# Substitutions in a nanobody against flagellar protein FliT

Target, FliT from Aeromonadaceae: MPSHQTENATTQEDIIASYQSLLASSIRMLHKAQDEDWVSLIDEESSYVAQVERLTRLESGIVLEPAQVVRKAELLAQILVQDREIRERLAQRKAELSRLIGQSQRQRQLNRAYSSSSNTP

Starting nanobody (VHH): QVQLQESGGGLVQAGGSLRLSCTVSGRISDLSEVGWFRQAAGKGREFVAAMTWIDGYAYHTDSVKGRFTISKDSAKNTMYLQMNSLKPEDTAVYYCAHIGSLRIGNPLEGVDNWGQGTQVTVSS

Computed backbone of the complex, before any changes:
Amino acid sequence: MPSHQTENATTQEDIIASYQSLLASSIRMLHKAQDEDWVSLIDEESSYVAQVERLTRLESGIVLEPAQVVRKAELLAQILVQDREIRERLAQRKAELSRLIGQSQRQRQLNRAYSSSSNTP
Amino acid sequence: QVQLQESGGGLVQAGGSLRLSCTVSGRISDLSEVGWFRQAAGKGREFVAAMTWIDGYAYHTDSVKGRFTISKDSAKNTMYLQMNSLKPEDTAVYYCAHIGSLRIGNPLEGVDNWGQGTQVTVSS
Repeated sequence: MPSHQTENATTQEDIIASYQSLLASSIRMLHKAQDEDWVSLIDEESSYVAQVERLTRLESGIVLEPAQVVRKAELLAQILVQDREIRERLAQRKAELSRLIGQSQRQRQLNRAYSSSSNTP
Repeated sequence: QVQLQESGGGLVQAGGSLRLSCTVSGRISDLSEVGWFRQAAGKGREFVAAMTWIDGYAYHTDSVKGRFTISKDSAKNTMYLQMNSLKPEDTAVYYCAHIGSLRIGNPLEGVDNWGQGTQVTVSS
């Protein structure tokens, strides 16, 4: 006879699956940051935020069984690693742009040839 | 909705210390951060420090690294900013903020709720 235990177990698996999907999204975001594909990163970020909001609602009032707590903790730890790496890459990108703009403050237009303008986005 | 209440601001001489507190109420997602921003007169809000709420991983803007320490007391749902070696340029209104989501390395864009702010004034 299925009961609250069966429904609760299914809900917990849905929560874990949501964390797995969120991890996959965070990995895609990191790859886009590594590839300097900032437009695609912004698009993925919107989906990521929506997934976090859904997950927050899904988890509301749910107490995970001990085994599922462990699975969630492992997924969450990986997600946070991706987030921190993305943050670092974005900070490095912003710093590089600021440095290039400051250096090129009308310094030299000696590189008028198209092929020598490697700092162009 | 996450609600934030700051306290601990005041007037202090350069070289002095203050500890700001932020009591957080409401539900905090495991993926969100809580942090501190500040706004000096005539300027925009700038990031100071934040931490991931679930595991306490902290980060600080360069100008305060080594002088300010962010920490939390999970039992009291309270975050702290210990400010040491204060300088006149640290004068600002300090805001506690809930940072609900990643926003392309700009923590300000991820803020979905602010506290009311507390004034810190550092005299020389």

The site on FliT is helical and mixes hydrophobic with charged side chains. Numbering runs sequentially along each chain, without an antibody scheme.

In the starting binder, CDR1 Leu31 rests on target Val52 and Leu76, while Asp30 and Glu33 form salt bridges to target Lys72 and Arg87. CDR2 Asp55, Tyr57 and Tyr59 gather around target Arg84 and Arg87. CDR3 reaches target Glu45, Val49, Asp83 and Leu90.

All structures and binding outcomes here are computed predictions, not measurements. Each candidate is built from and compared with the reference, the best design so far.

## Candidate 1: p.Ser29Asp, p.Tyr57Asp, p.Tyr59Glu

These substitutions are predicted to weaken binding greatly. In the reference, CDR1 Ser29 grazes target Thr56, and the CDR2 tyrosines lie against target Arg84 and Arg87. Acids could pair with arginines, but they lack a ring's broad packing surface. The candidate cannot be placed reliably, so its contacts offer no explanation.

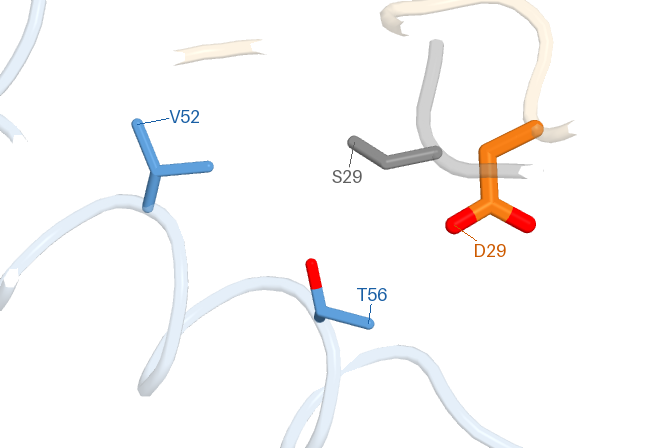
p.Ser29Asp overlaid on the reference pose, with the old side chain gray, the new one orange, and target Val52 and Thr56 blue. Only one of the repeated predictions is pictured each time, with dashes for its possible hydrogen bonds; some don't hold up in repeat predictions, and the text doesn't count them.

## Candidate 2: p.Tyr59His, p.Leu102Phe, p.Gly105Leu

This candidate is a better predicted binder and becomes the reference. In CDR3, Phe102 keeps leucine's contact with target Asp83 and adds Met29 and Arg87. Leu105 meets target Ile42, whereas glycine only brushes Leu90 and Lys94. His59 still lies against target Arg87. Added hydrophobic packing probably helps, though no substitution is tested alone.

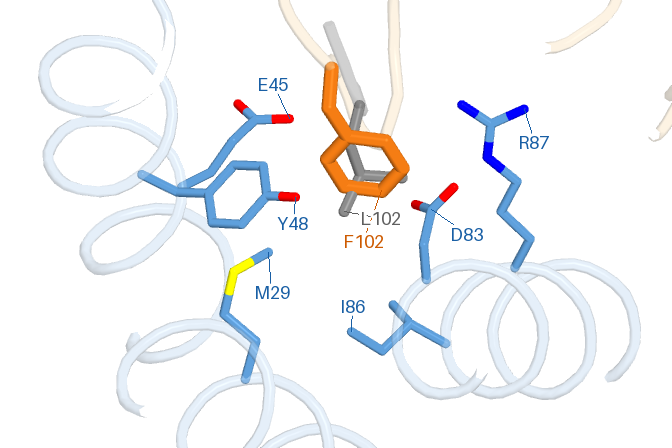
p.Leu102Phe among target residues including Met29, Asp83 and Arg87.

## Candidate 3: p.Arg27His, p.Asp55Ile, p.Gly100Met

The calculation disfavors this set. CDR2 position 55 trades its salt bridge to target Arg84 for packing against Leu76 and Leu80, plausibly a poor exchange. Binder positions 27 and 100 make only glancing contact before and after. Extra packing by binder Ser29 and Asp30 does not compensate.

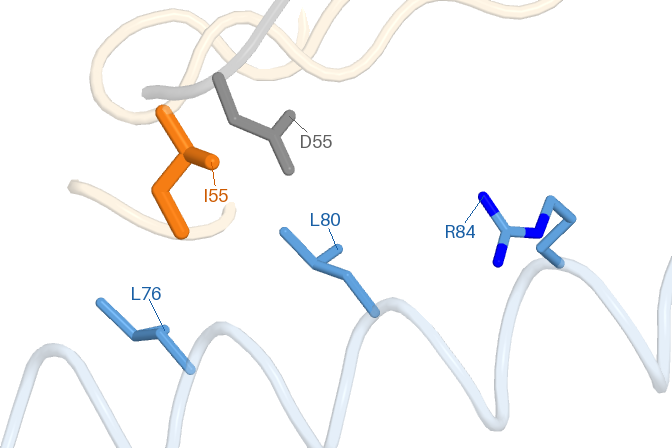
p.Asp55Ile beside target Leu76, Leu80 and Arg84.

## Candidate 4: p.Phe102Tyr, p.Ile104Leu, p.Leu105Gly

These CDR3 substitutions are predicted to diminish binding. Tyr102 gains a hydrogen bond to target Arg87 but leaves Met29 and Asp83. Leu104 holds target Glu45 and Leu90 while losing Met29 and Leu41. Gly105 has no side chain to offer target Ile42, and binder His59 leaves target Arg87. The lost packing seems to outweigh the hydrogen bond.

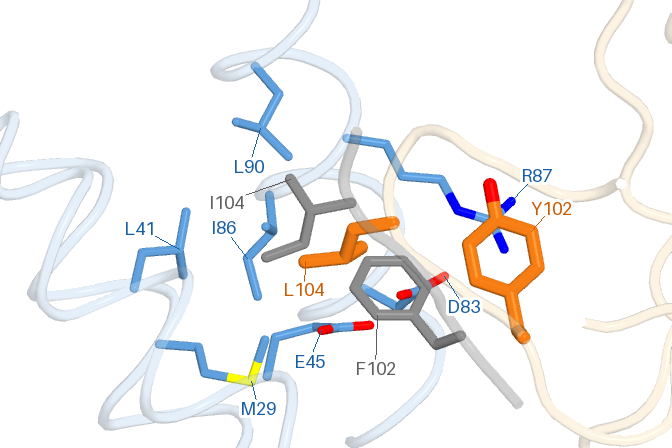
p.Ile104Leu and p.Phe102Tyr near target Met29, Glu45, Arg87 and Leu90.

## Candidate 5: p.His59Tyr, p.Ile104Leu

This pair is predicted to strengthen binding and is carried forward. The restored Tyr59 rests on target Arg87, as histidine does. Leu104 loses target Met29 but keeps Leu41, Leu90 and Glu45, including the backbone hydrogen bond to Glu45. These contacts do not explain the gain, but the result suggests that candidate 4 suffers from its other substitutions.

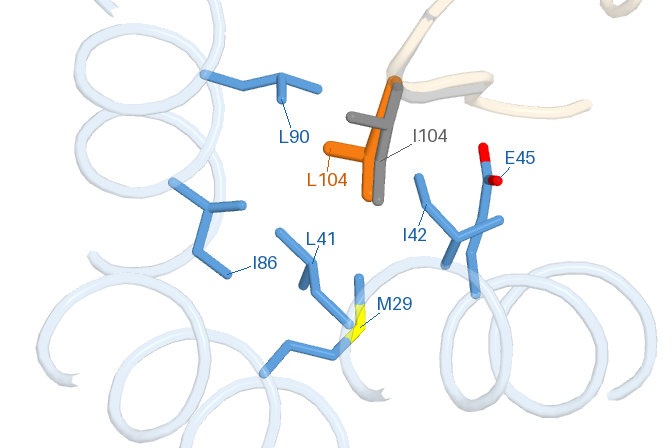
p.Ile104Leu with target Met29, Leu41, Glu45 and Leu90.

## Candidate 6: p.Asp55Leu, p.Tyr57Val, p.Leu104Ile

The result is a much poorer predicted binder. The pose shifts, and both CDR2 positions leave target Arg84: Leu55 for target Leu76, Val57 for target Leu80. Ile104 retains target Glu45 and Leu90 but not Leu41. As in candidate 3, hydrophobic contact appears to be an inadequate replacement for the salt bridge.

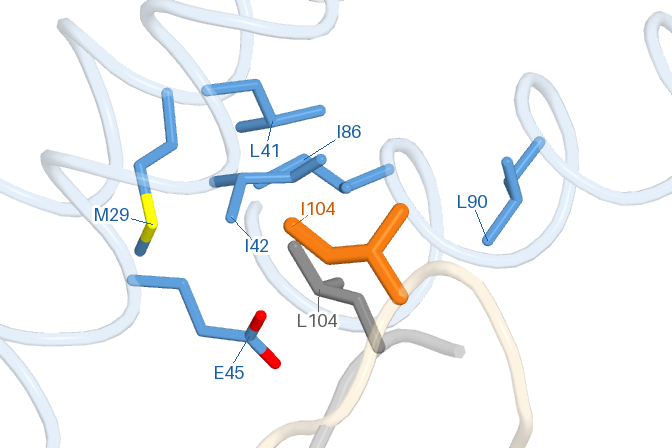
p.Leu104Ile near target Leu41, Glu45 and Leu90.

## Candidate 7: p.Asp30Ser, p.Leu31Ile

This CDR1 pair is strongly disfavored by the calculation. Ser30 removes a negative charge near target Glu59, but reduces the salt bridge with target Lys72 to a hydrogen bond. Ile31, branched closer to the backbone than leucine, keeps target Val52 and loses Leu76. Either loss could matter.

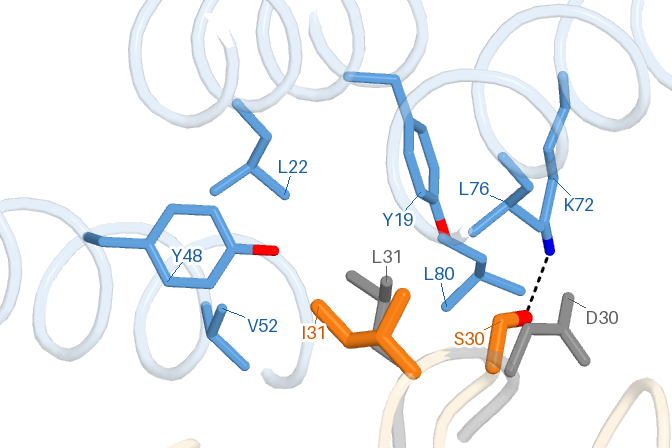
p.Leu31Ile and p.Asp30Ser with target Val52, Lys72 and Leu76.

## Candidate 8: p.Leu31Ile, p.Leu105Ser, p.Pro107Ala

Together these are predicted to diminish binding sharply. Ile31 keeps both target Val52 and Leu76 this time, and position 107 makes no lasting contact either way. Small, polar Ser105 loses leucine's packing on target Ile42 and Leu90 and its backbone hydrogen bond to Lys94, a likely cost. The binder also moves, and a new salt bridge from its Arg103 to target Asp83 does not rescue it.

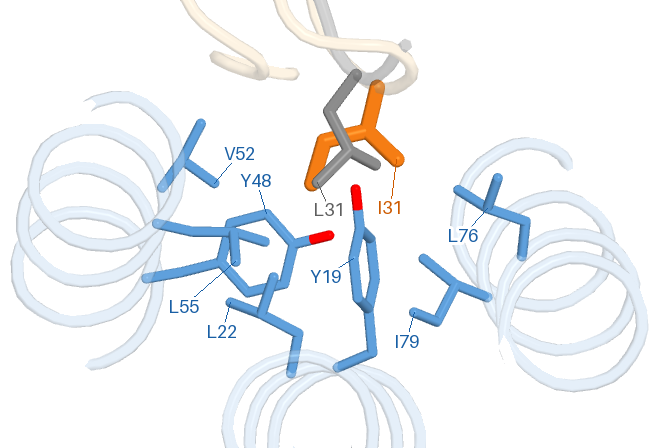
p.Leu31Ile among target residues including Val52 and Leu76.

## Candidate 9: p.Arg103Lys, p.Leu104Asp

This candidate is a far poorer predicted binder. Lys103 exchanges arginine's contact with target Val49 for a backbone hydrogen bond to Glu45. Asp104 disengages from target Leu41, Glu45 and Leu90. A carboxylate is probably ill suited to a patch of leucines beside another acid.

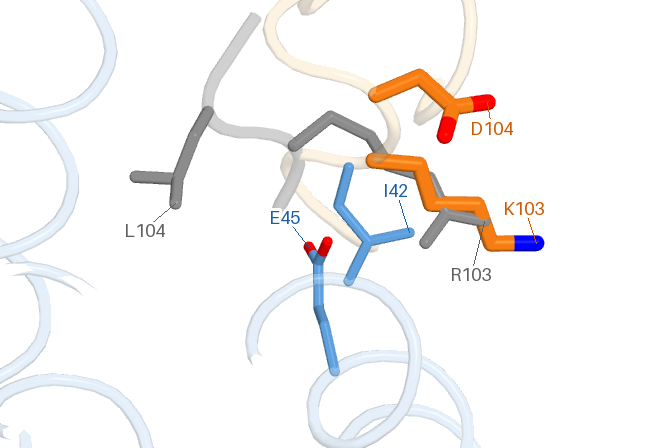
p.Leu104Asp and p.Arg103Lys near target Ile42 and Glu45, with the reference overlaid on the new pose.

## Candidate 10: p.Ser101Pro, p.Phe102Ile, p.Arg103Lys

The calculation heavily disfavors this CDR3 set. Pro101 settles against target Tyr48, Val49 and Val52, where serine makes little contact. However, Ile102 gives up target Arg87 while gaining Met29 and Asp83, and Lys103 only skims target Val49 and Glu45. Binder Thr52 and Leu105 lose target Leu80 and Leu90, respectively. Proline may constrain the loop, but its effect is not isolated.

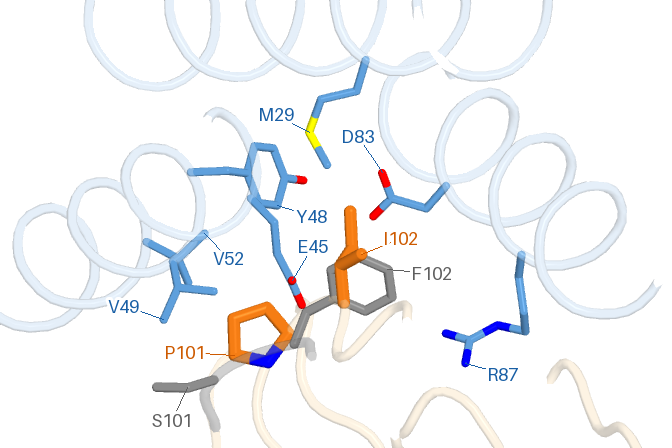
p.Phe102Ile and p.Ser101Pro near target Tyr48, Val49, Val52 and Arg87.

## Candidate 11: p.Ser29Glu, p.Asp55Glu, p.Phe102Leu

These changes are predicted to weaken binding markedly. Glu55 keeps its charge yet loses the bridge to target Arg84 and rests on Leu80, suggesting that length matters too. Leu102 retains target Tyr48 but not Arg87, and Glu29 finds no stable partner. Binder Leu104 also trades packing on target Leu41 and Glu45 for Arg87.

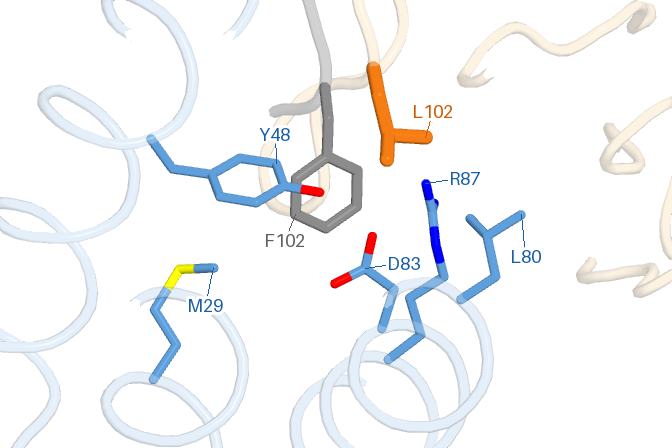
p.Phe102Leu beside target Tyr48, Leu80 and Arg87.

## Candidate 12: p.Leu31Phe, p.Tyr57Arg

This pair gives a much poorer predicted binder. Phe31 adds target Tyr19, Leu22 and Leu55 to leucine's contacts. Arg57 hydrogen-bonds to the backbone of target Leu80 but places positive charge against Arg84, and binder Asp55 loses its salt bridge there. That disruption may outweigh the wider CDR1 packing.

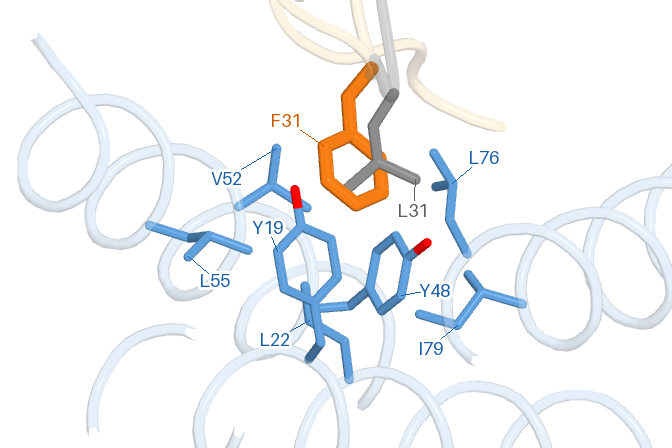
p.Leu31Phe among target Tyr19, Leu22, Val52, Leu55 and Leu76.

## Candidate 13: p.Val34Met, p.Phe102Leu, p.Arg103Phe

This combination is predicted to boost binding and becomes the reference. Whereas Arg103 leans on target Val49, Phe103 sits among target Met29, Glu45, Tyr48, Asp83, Ile86 and Arg87 in a shifted pose. Leu102 moves to target Leu80, and Met34, like valine, makes no lasting contact.

The new ring appears to take over Phe102's place against target Tyr48 and Arg87. This could explain the contrast with candidate 11, where Leu102 comes without a replacement ring. CDR1 changes too: Asp30 moves away from the like charge of target Glu59, and Leu31 leaves target Leu76 for Tyr19 and Leu55.

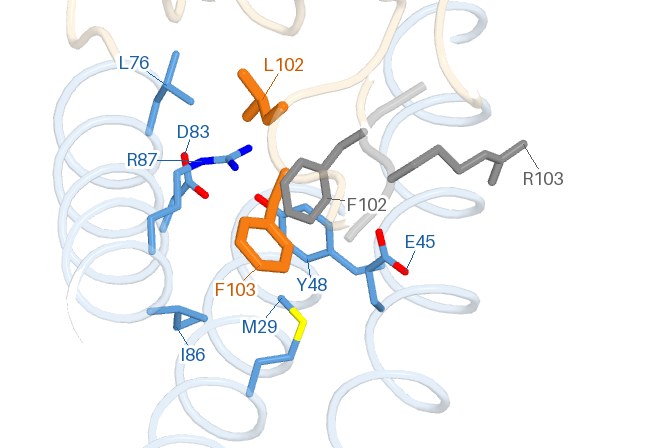
p.Arg103Phe and p.Phe102Leu near target Met29, Tyr48, Ile86 and Arg87, with the previous reference overlaid on the new pose.

## Candidate 14: p.Leu31Phe, p.Phe103Tyr, p.Leu104Ile

This set is strongly disfavored by the calculation. In the reference, Leu31 contacts target Tyr19, Leu55 and Thr56, Leu104 contacts target Val49, and Phe103 is closely surrounded. Extra bulk, a hydroxyl or altered branching could each disturb that fit, but no dependable pose emerges to distinguish them.

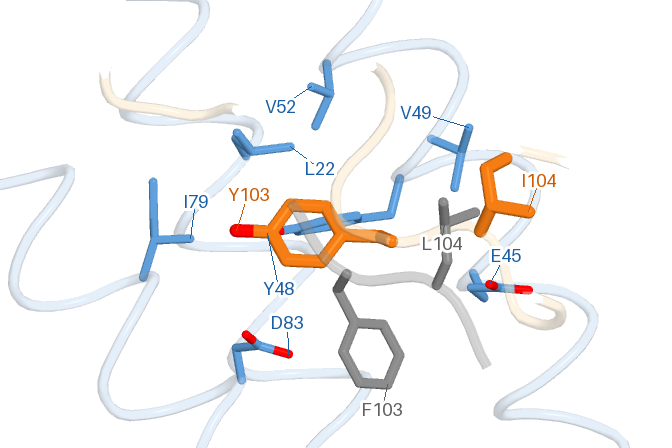
p.Phe103Tyr and p.Leu104Ile overlaid on the reference pose, near target Glu45, Tyr48, Val49 and Asp83.

## Candidate 15: p.Tyr57Arg, p.Phe103Tyr, p.Glu109Gly

These substitutions are predicted to diminish binding greatly. The reference has Tyr57 against target Arg84 and no persistent contact from CDR3 Glu109, while the candidate's placement is too uncertain to interpret. Tyr103 is shared with candidate 14, hinting that its hydroxyl is poorly accommodated, but Arg57 also appears in disfavored candidate 12.

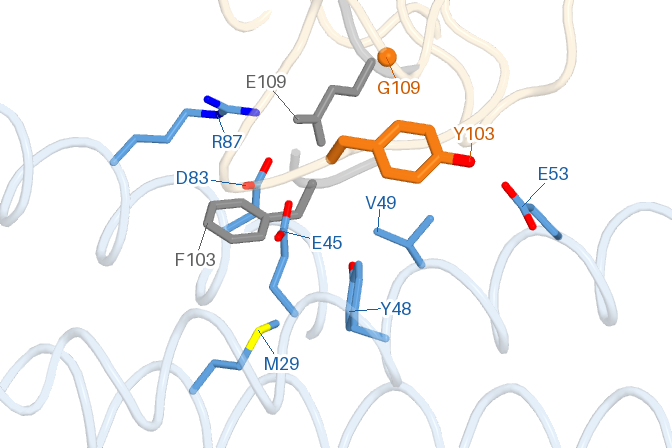
p.Phe103Tyr and p.Glu109Gly overlaid on the reference pose, near target Met29, Tyr48, Asp83 and Arg87.

## The resulting design

Candidate 13 is the overall best and a far better predicted binder than the start. Its net substitutions are p.Val34Met, p.Arg103Phe, p.Ile104Leu and p.Gly105Leu, and its interface is modelled with confidence.

Final sequence: QVQLQESGGGLVQAGGSLRLSCTVSGRISDLSEMGWFRQAAGKGREFVAAMTWIDGYAYHTDSVKGRFTISKDSAKNTMYLQMNSLKPEDTAVYYCAHIGSLFLLNPLEGVDNWGQGTQVTVSS

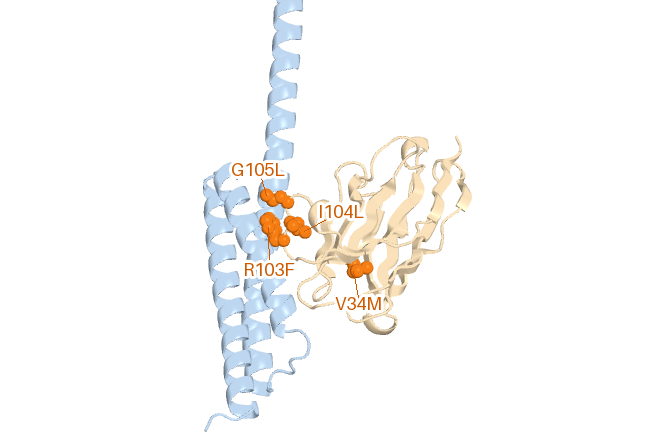
The final complex, with FliT pale blue, the nanobody pale orange and side chains that differ from the start as orange spheres.

## What FliT wants from a binder

The predictions favor a hydrophobic CDR3. Phe103 supplies a nonpolar ring among target Met29, Tyr48, Ile86 and their charged neighbors. Binder Leu102 and Leu104 cover target Leu80 and Val49. Leu105 covers target Ile42 and Leu90 and makes a backbone hydrogen bond to Glu45. Outside this loop, binder Leu31 suits target Tyr19 and Leu55, while binder Thr52 and Ile54 meet target Leu80 and Leu76.

They also favor acids opposite the target's basic residues: binder Asp30, Glu33, Asp55 and framework Asp62 pair with target Lys72, Arg87, Arg84 and Lys94, respectively. Binder Tyr57 and Tyr59 add aromatic packing against the two arginines.

Because substitutions come in groups, the cautions are inferences. The predictions disfavor candidates that replace binder Leu31, Asp55 or Tyr57, remove the acid at 30, add a hydroxyl to Phe103, put an acid at 104 or shrink Leu105. They favor extending hydrophobic packing while keeping the existing salt bridges.